The binder covers a surface of the TusA family sulfurtransferase from Actinomycetes made up of β-strands, an adjoining helix and nearby proline-rich loops. The binder is a nanobody (VHH).

Target sequence: MPVRPTAEDTPPPAVVVDAGGEPWERVEPLLTRRVEALPRASVLELLATGPGVHTALPGWCAARGHALSAGPRNGAASVFRIAKNTLPAVPSPPEM

Starting nanobody: QVQLVESGGGLVQPGGSLRLSCAASGFAISENEMYWVRQAPGKGPEWLSHMSFDGKYIKYTDSVKGRFTISRDNAKNTLYLQMNSLKPDDTAVYYCVAIIIDYYAREYWGQGTQVTVSS

Here is the predicted structure of the unmutated complex.
Amino acid sequence: MPVRPTAEDTPPPAVVVDAGGEPWERVEPLLTRRVEALPRASVLELLATGPGVHTALPGWCAARGHALSAGPRNGAASVFRIAKNTLPAVPSPPEM
Amino acid sequence: QVQLVESGGGLVQPGGSLRLSCAASGFAISENEMYWVRQAPGKGPEWLSHMSFDGKYIKYTDSVKGRFTISRDNAKNTLYLQMNSLKPDDTAVYYCVAIIIDYYAREYWGQGTQVTVSS
């Protein structure tokens, strides 16, 4: 049987990374490497419950222009979806 | 159906205040990236403020920093923008924007609410 069966009425995510309970310090380098390998606009699903992940991930994504969604919060969120380089560019018109 | 409905706009004198609301349905604002964006006549969209899904990472563009405050009420599934010390240059249509990721990242925009700052 497949390890990660896909629901028939939804498309699967492009890449799934299961970090388990690893702390943010160990998750971040793995995430950087895996996201770097993705095409632009691709989605990575991160499964992570470890300390620091929920807190650090929003800033990490924002700094890199990645969009981020999370699943329902039951204490610590365990599923995150990251879309590579999909945040809109902020316009910087000249000051008049 | 994802829907965002802004309200609270209007006519206000310079130096005044307004509080905008964005009622969301079809998704949870506590699970997604939320933004306020404005578009003044003859200009491109300006992305004013960003709130992360957990509400703890917040950014403002320089032109509104210190005057505008993004907040939310998760129980009401509603995002807010408190606008103080309003200037004529703040005149614009204000939009609430959600970025929601299922198979793709998609931007969802409300219809906007007009804010006019004039003597």

Every structure and every verdict on binding here comes from a computed prediction, with nothing measured. Each mutant is made from the template, the best design so far, and ranked against it. Changes are always in the binder, and numbering runs sequentially along each chain instead of following an antibody scheme.

Binder Tyr35 in CDR1 touches target Leu87, Asp54 in CDR2 meets target His54, and Ile99 in CDR3 grazes target Ala67, Leu87 and Pro88. What do Y35G, D54G and I99M do together?

Result: The mutant ranks far worse and cannot be placed reliably on the target. The glycines may remove packing and loosen the binder, but no single change can be blamed.

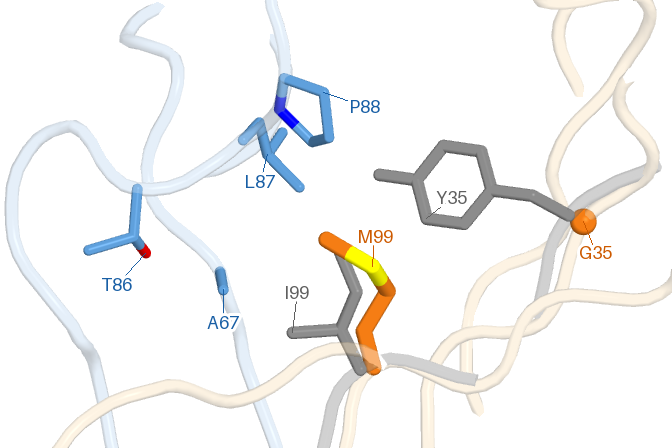
I99M and Y35G are overlaid on the template's pose near target Ala67, Thr86, Leu87 and Pro88, with old side chains gray, new ones orange and target residues blue. Only one of the repeated predictions is pictured each time, with dashes for its possible hydrogen bonds; the text goes by what most predictions agree on, which may be fewer bonds.

Glu31 in CDR1 forms a backbone-to-backbone hydrogen bond with target Ala70 and rests against Ala70, Gly71 and Pro72. How does E31L fare?

Result: It ranks about the same, so the template stays. Leu31 touches only target Ala70 but keeps the hydrogen bond, which needs no particular side chain.

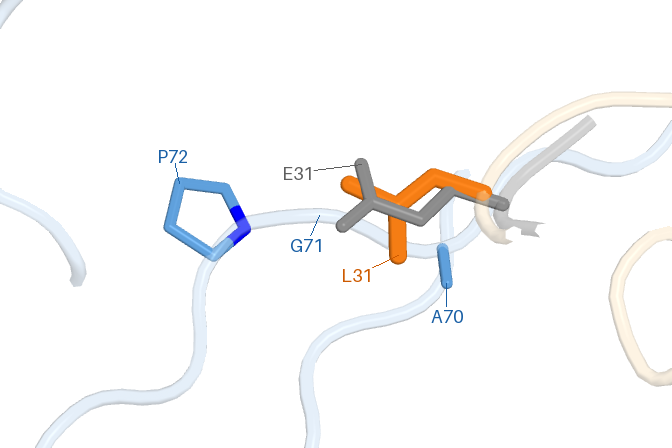
E31L is shown beside target Ala70, Gly71 and Pro72.

What if the same Glu31, next to target Ala70, Gly71 and Pro72, becomes aromatic through E31Y?

Result: Again the ranking is about level, and the change is set aside. Tyr31 keeps the bond and contact with target Ala70, while binder Ala105 leaves target Thr86. The backbone seems to be what counts at position 31.

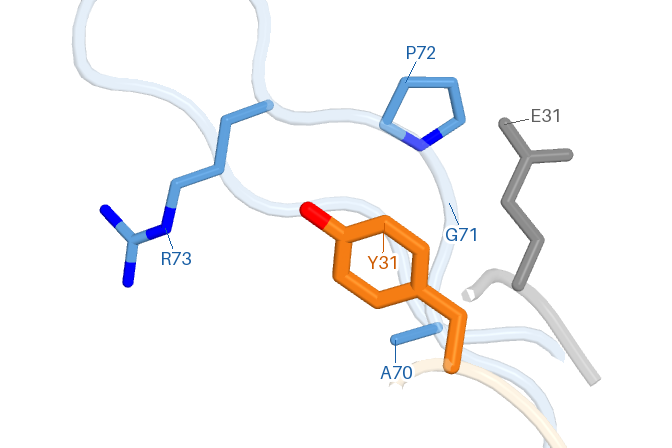
E31Y is shown with target Ala70, Gly71, Pro72 and Arg73.

Binder Tyr35 lies against Leu87 in a target loop. What happens when Y35F removes its hydroxyl?

Result: This mutant ranks far better and becomes the template. Phe35 rests on target Pro88 and Val90, a nonpolar patch that probably prefers a ring without a polar group. Binder Glu33 gains a hydrogen bond to the backbone of target Leu68, and binder His50 now meets target Leu87.

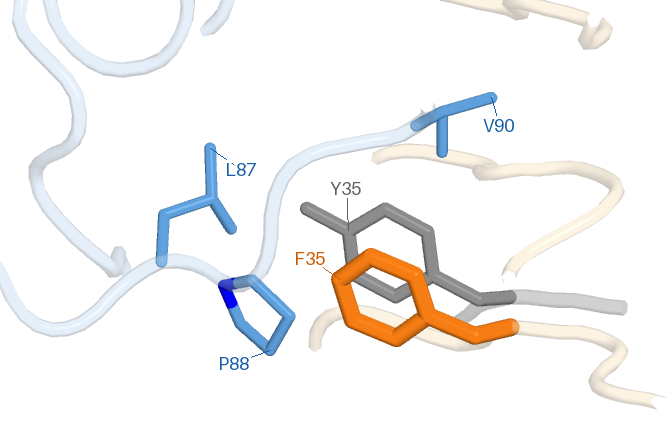
Y35F is shown near target Leu87, Pro88 and Val90.

Phe53 in CDR2 contacts target His54, Pro58, Leu68, Ala70 and Phe80, between helix and strands. What is the effect of F53L?

Result: It ranks better, and Leu53 joins Phe35 in the template. Leu53 lies along target Leu68, Ser69 and Ala70, while binder Tyr57 trades target Ala62 for Pro58. The smaller side chain may let CDR2 settle more comfortably.

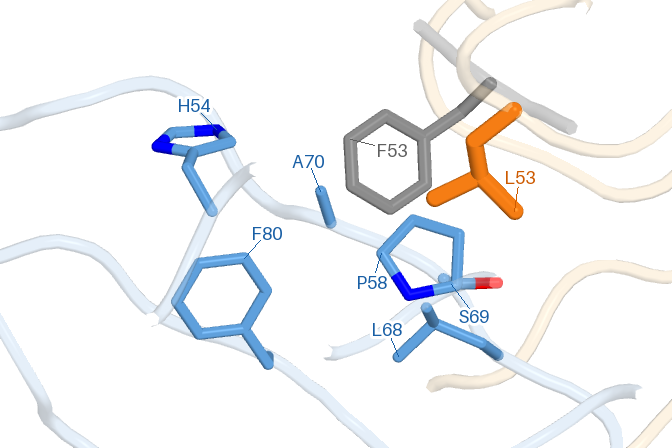
F53L is shown among target His54, Pro58, Leu68, Ser69, Ala70 and Phe80.

In this template, binder Glu31 touches only target Ala70, its hydrogen-bond partner. How does E31L do here?

Result: The ranking hardly moves, and Glu31 stays. Leucine makes the same contacts, again suggesting a backbone role.

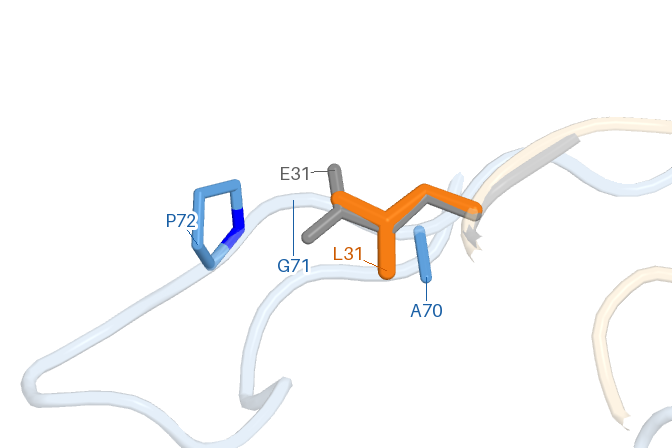
E31L appears with target Ala70, Gly71 and Pro72.

Binder Phe35 sits against target Pro88 and Val90. What follows from F35H?

Result: The mutant ranks far worse. His35 makes no lasting contact, the binder shifts, and its Lys59, Thr61 and Asp62 lose their holds on target Val90, Pro91 and Pro93. A smaller, polar ring probably suits this nonpolar loop poorly.

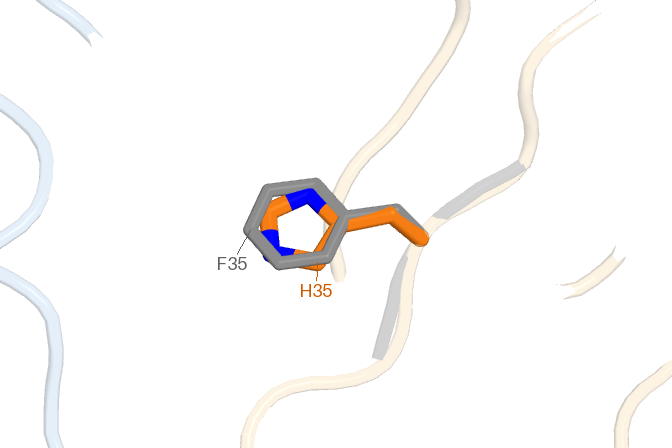
F35H is shown with the template overlaid on the mutant's pose.

Binder Leu53 lines target Leu68, Ser69 and Ala70, while in CDR3 Ile100 brushes target Ser69 and Tyr104 meets target Pro11. How do L53F, I100N and Y104S compare?

Result: Together they rank far worse, with no dependable docking. Phe53 reverses an earlier gain but was present in designs that docked, so the polar CDR3 changes probably contribute.

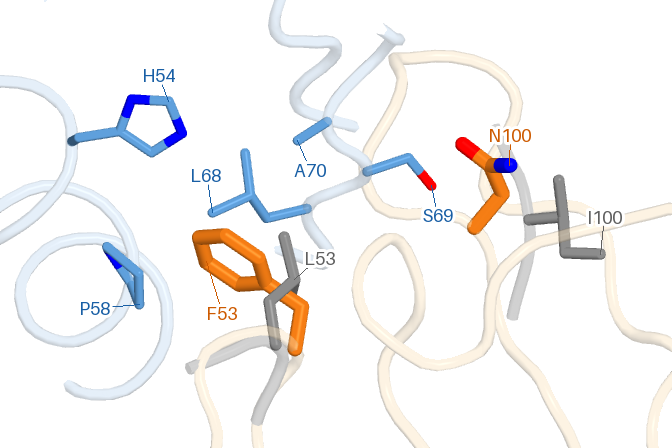
L53F and I100N are overlaid on the template's pose near target His54, Pro58, Leu68, Ser69 and Ala70.

Binder Ile99 now leans on target Pro88. What does I99P do?

Result: It ranks far worse, and its position on the target is uncertain. Proline restricts the backbone and lacks an amide hydrogen, so it may distort the base of CDR3.

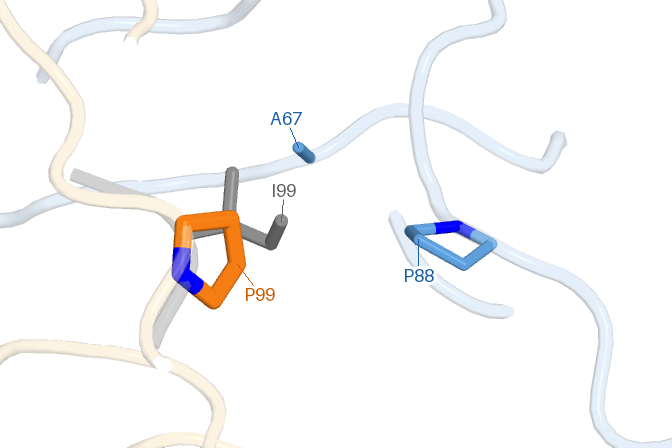
I99P is overlaid on the template's pose beside target Ala67 and Pro88.

Ile101 in CDR3 covers target strand residues Val43, Ala67, Leu68, Ser69, Arg81, Ile82 and Ala83, and its backbone hydrogen-bonds to Ser69. Binder Tyr104 touches target Pro11, and binder Arg106 has no regular partner. What comes of I101T, Y104Q and R106A?

Result: The mutant ranks far worse and yields no trustworthy complex. A polar threonine on this largely nonpolar patch is a plausible cause, though it is not tested alone.

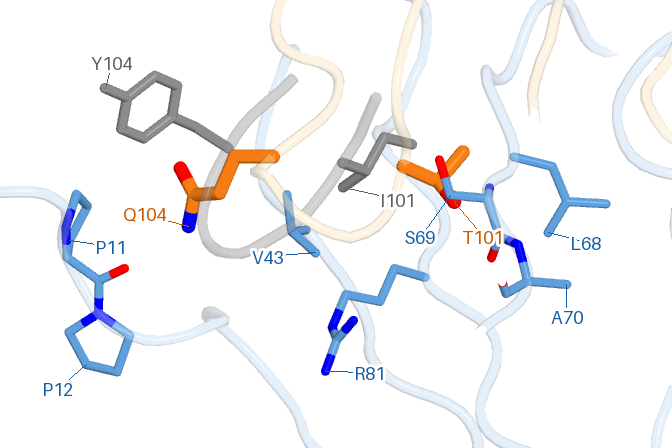
I101T and Y104Q are overlaid on the template's pose with target Pro11, Pro12, Val43, Leu68, Ser69, Ala70 and Arg81.

Binder Phe35 meets target Pro88 and Val90, Ile101 covers the target strands, and Tyr103 in CDR3 touches target Pro11. What about F35L, I101P and Y103D?

Result: These rank far worse, without a reliable placement. Ring loss, a constrained backbone or the new charge could each be responsible.

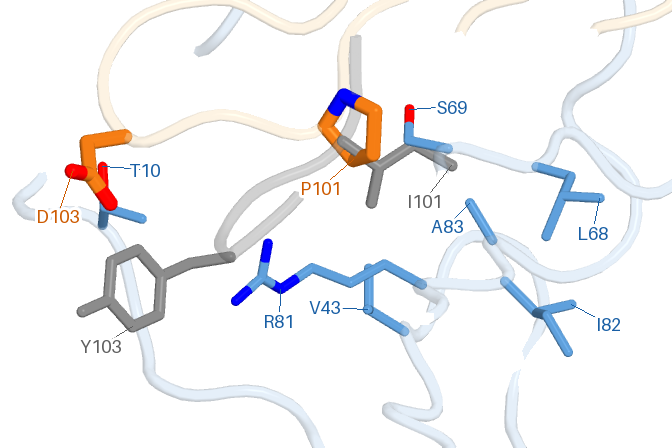
I101P and Y103D are overlaid on the template's pose with target Thr10, Val43, Leu68, Ser69, Arg81, Ile82 and Ala83.

Binder Glu31 bonds to target Ala70, Ile101 spans the strand patch including target Val43, and Arg106 lacks a steady contact. How do E31L, I101L and R106K perform?

Result: The mutant ranks worse. Leu31 keeps its contacts and Lys106 stays free, but Leu101 loses target Val43, and binder Phe35 exchanges target Val90 for Leu87. Since E31L alone is neutral, leucine's different branching at 101 is a likely cause, though R106K is not excluded.

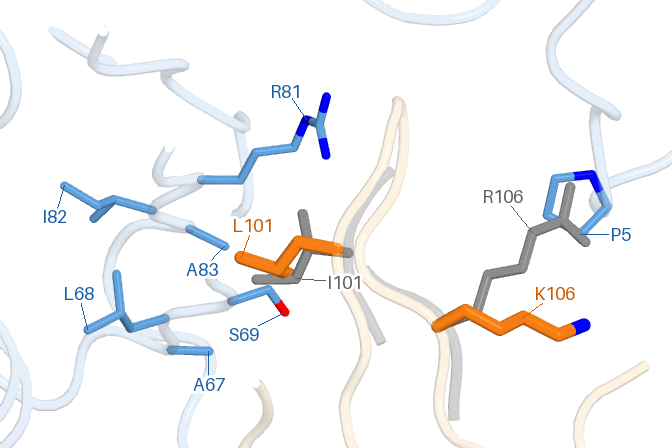
I101L and R106K are shown with target Pro5, Ala67, Leu68, Ser69, Arg81, Ile82 and Ala83.

Glu33 in CDR1 touches target Ala67 and Leu87 and hydrogen-bonds to the backbone of Leu68. Where does E33Y rank?

Result: It ranks far worse, and no convincing arrangement emerges. The bulky ring probably cannot reproduce the hydrogen bond in the space available.

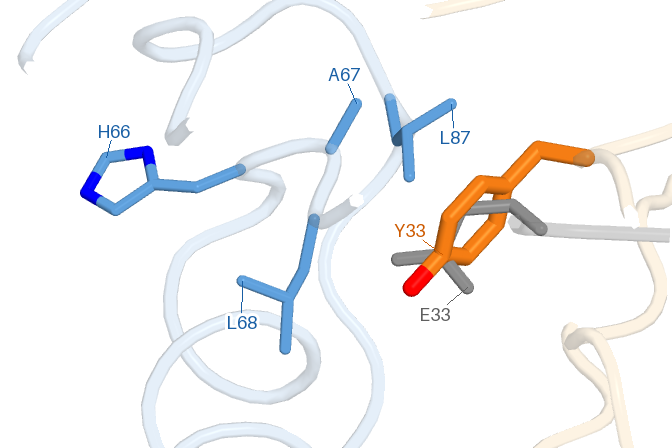
E33Y is overlaid on the template's pose near target His66, Ala67, Leu68 and Leu87.

Tyr57 in CDR2 rests on Pro58 and Gly59 of the target helix. What does Y57N bring?

Result: The mutant ranks about level and is not kept. Asn57 only skims those residues, suggesting that the ring is dispensable.

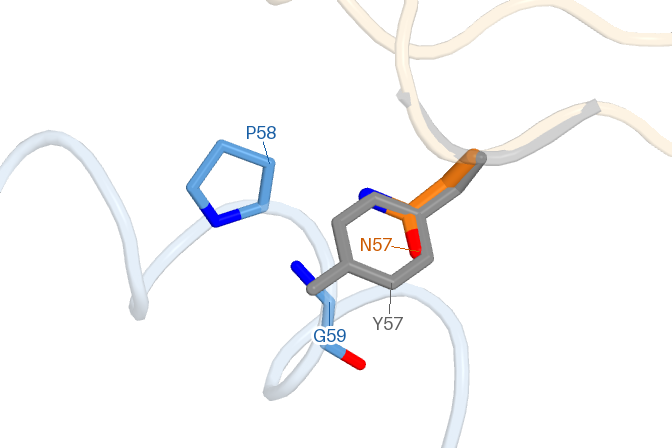
Y57N is shown beside target Pro58 and Gly59.

Asn32 in CDR1 hydrogen-bonds to target Ser69, Lys56 in CDR2 grazes target Thr55, and Ile101 covers the target strands. What happens with N32H, K56I and I101V?

Result: This mutant ranks better, and all three changes enter the template. His32 keeps the bond to target Ser69 and also presses against it. Ile56 reaches target His54, Thr55 and Pro58, while Val101 retains the old contacts except target Ile82. The added packing at 56 may explain the gain, but no mutant isolates it.

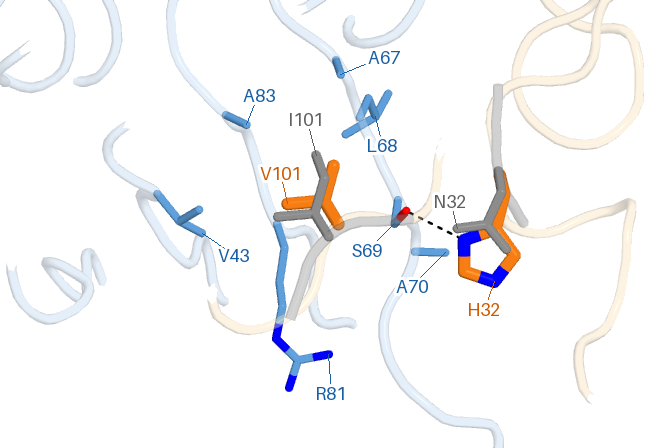
I101V and N32H are shown with target Val43, Ala67, Leu68, Ser69, Ala70, Arg81 and Ala83.

Binder Val101 contacts target Val43, Ala67, Leu68, Ser69, Arg81 and Ala83. How does V101Y fare?

Result: It ranks far worse, with no settled position on the target. Tyrosine is probably too large for this site.

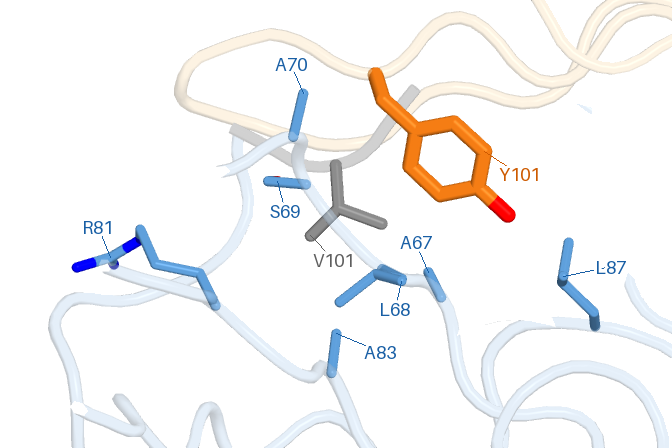
V101Y is overlaid on the template's pose with target Ala67, Leu68, Ser69, Ala70, Arg81, Ala83 and Leu87.

In CDR3, Ile100 lightly brushes target Ser69, Tyr103 skims target Pro11 and Val43, and Arg106 just reaches target Thr6. What do I100V, Y103D and R106N do?

Result: The mutant ranks far worse and cannot be docked with confidence. Such faint contacts do not explain the drop; loop shape or the more negative charge may matter.

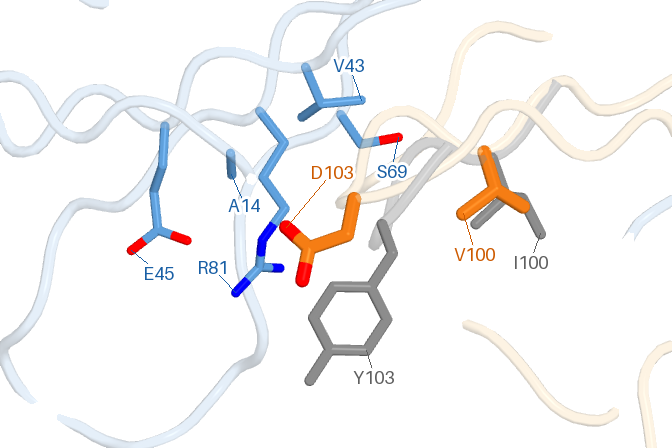
Y103D and I100V are overlaid on the template's pose near target Ala14, Val43, Glu45, Ser69 and Arg81.

Binder His32 bonds to target Ser69, Phe35 rests on target Pro88 and Val90, and Arg106 grazes target Thr6. What is the effect of H32Y, F35L and R106N?

Result: The combination ranks far worse, leaving the complex uncertain. Crowding at 32 or losing the ring at 35 could contribute, but the three changes cannot be separated.

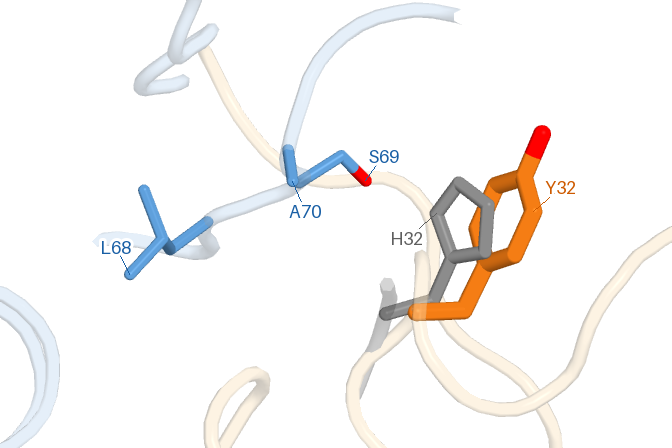
H32Y is overlaid on the template's pose beside target Leu68, Ser69 and Ala70.

Binder Val101 lies across the target strands, its backbone bonded to target Ser69. What follows from V101A?

Result: It ranks worse. Ala101 keeps the hydrogen bond but otherwise touches only target Arg81, so a methyl group seems too small to cover the patch.

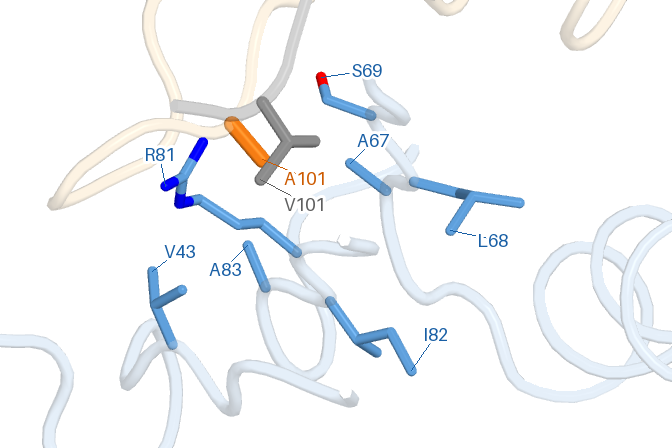
V101A is shown with target Val43, Ala67, Leu68, Ser69, Arg81, Ile82 and Ala83.

The best design overall carries N32H, Y35F, F53L, K56I and I101V. It ranks far better than the starting nanobody, and its interface is predicted with confidence.

Final nanobody: QVQLVESGGGLVQPGGSLRLSCAASGFAISEHEMFWVRQAPGKGPEWLSHMSLDGIYIKYTDSVKGRFTISRDNAKNTLYLQMNSLKPDDTAVYYCVAIIVDYYAREYWGQGTQVTVSS

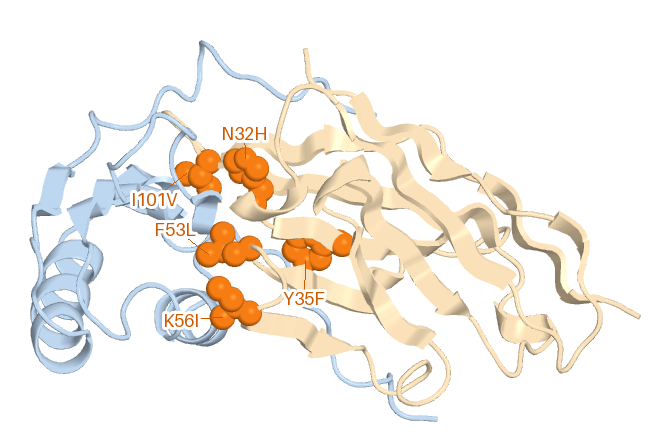
The final complex is shown with the target pale blue, the binder pale orange and side chains that differ from the start as orange spheres.

Against this target, the predictions favor hydrogen bonds along the strand from Leu68 to Ala70, surrounded by well-sized nonpolar side chains. The binder supplies those bonds through Glu33, His32 and the backbones of positions 31 and 101. They favor phenylalanine at 35 against target Pro88 and Val90, leucine at 53 between helix and strand, and valine or isoleucine at 101 across the strands. Isoleucine at 56 adds contact by the helix, though its benefit is seen only together with His32 and Val101. Positions 31 and 57 tolerate the replacements tried.

The predictions disfavor polar rings at 35, tyrosine at 33 or 101, alanine at 101 and proline at 99. Combinations that put new polar residues into CDR3 also rank far worse, even where the original side chains hardly reach the target.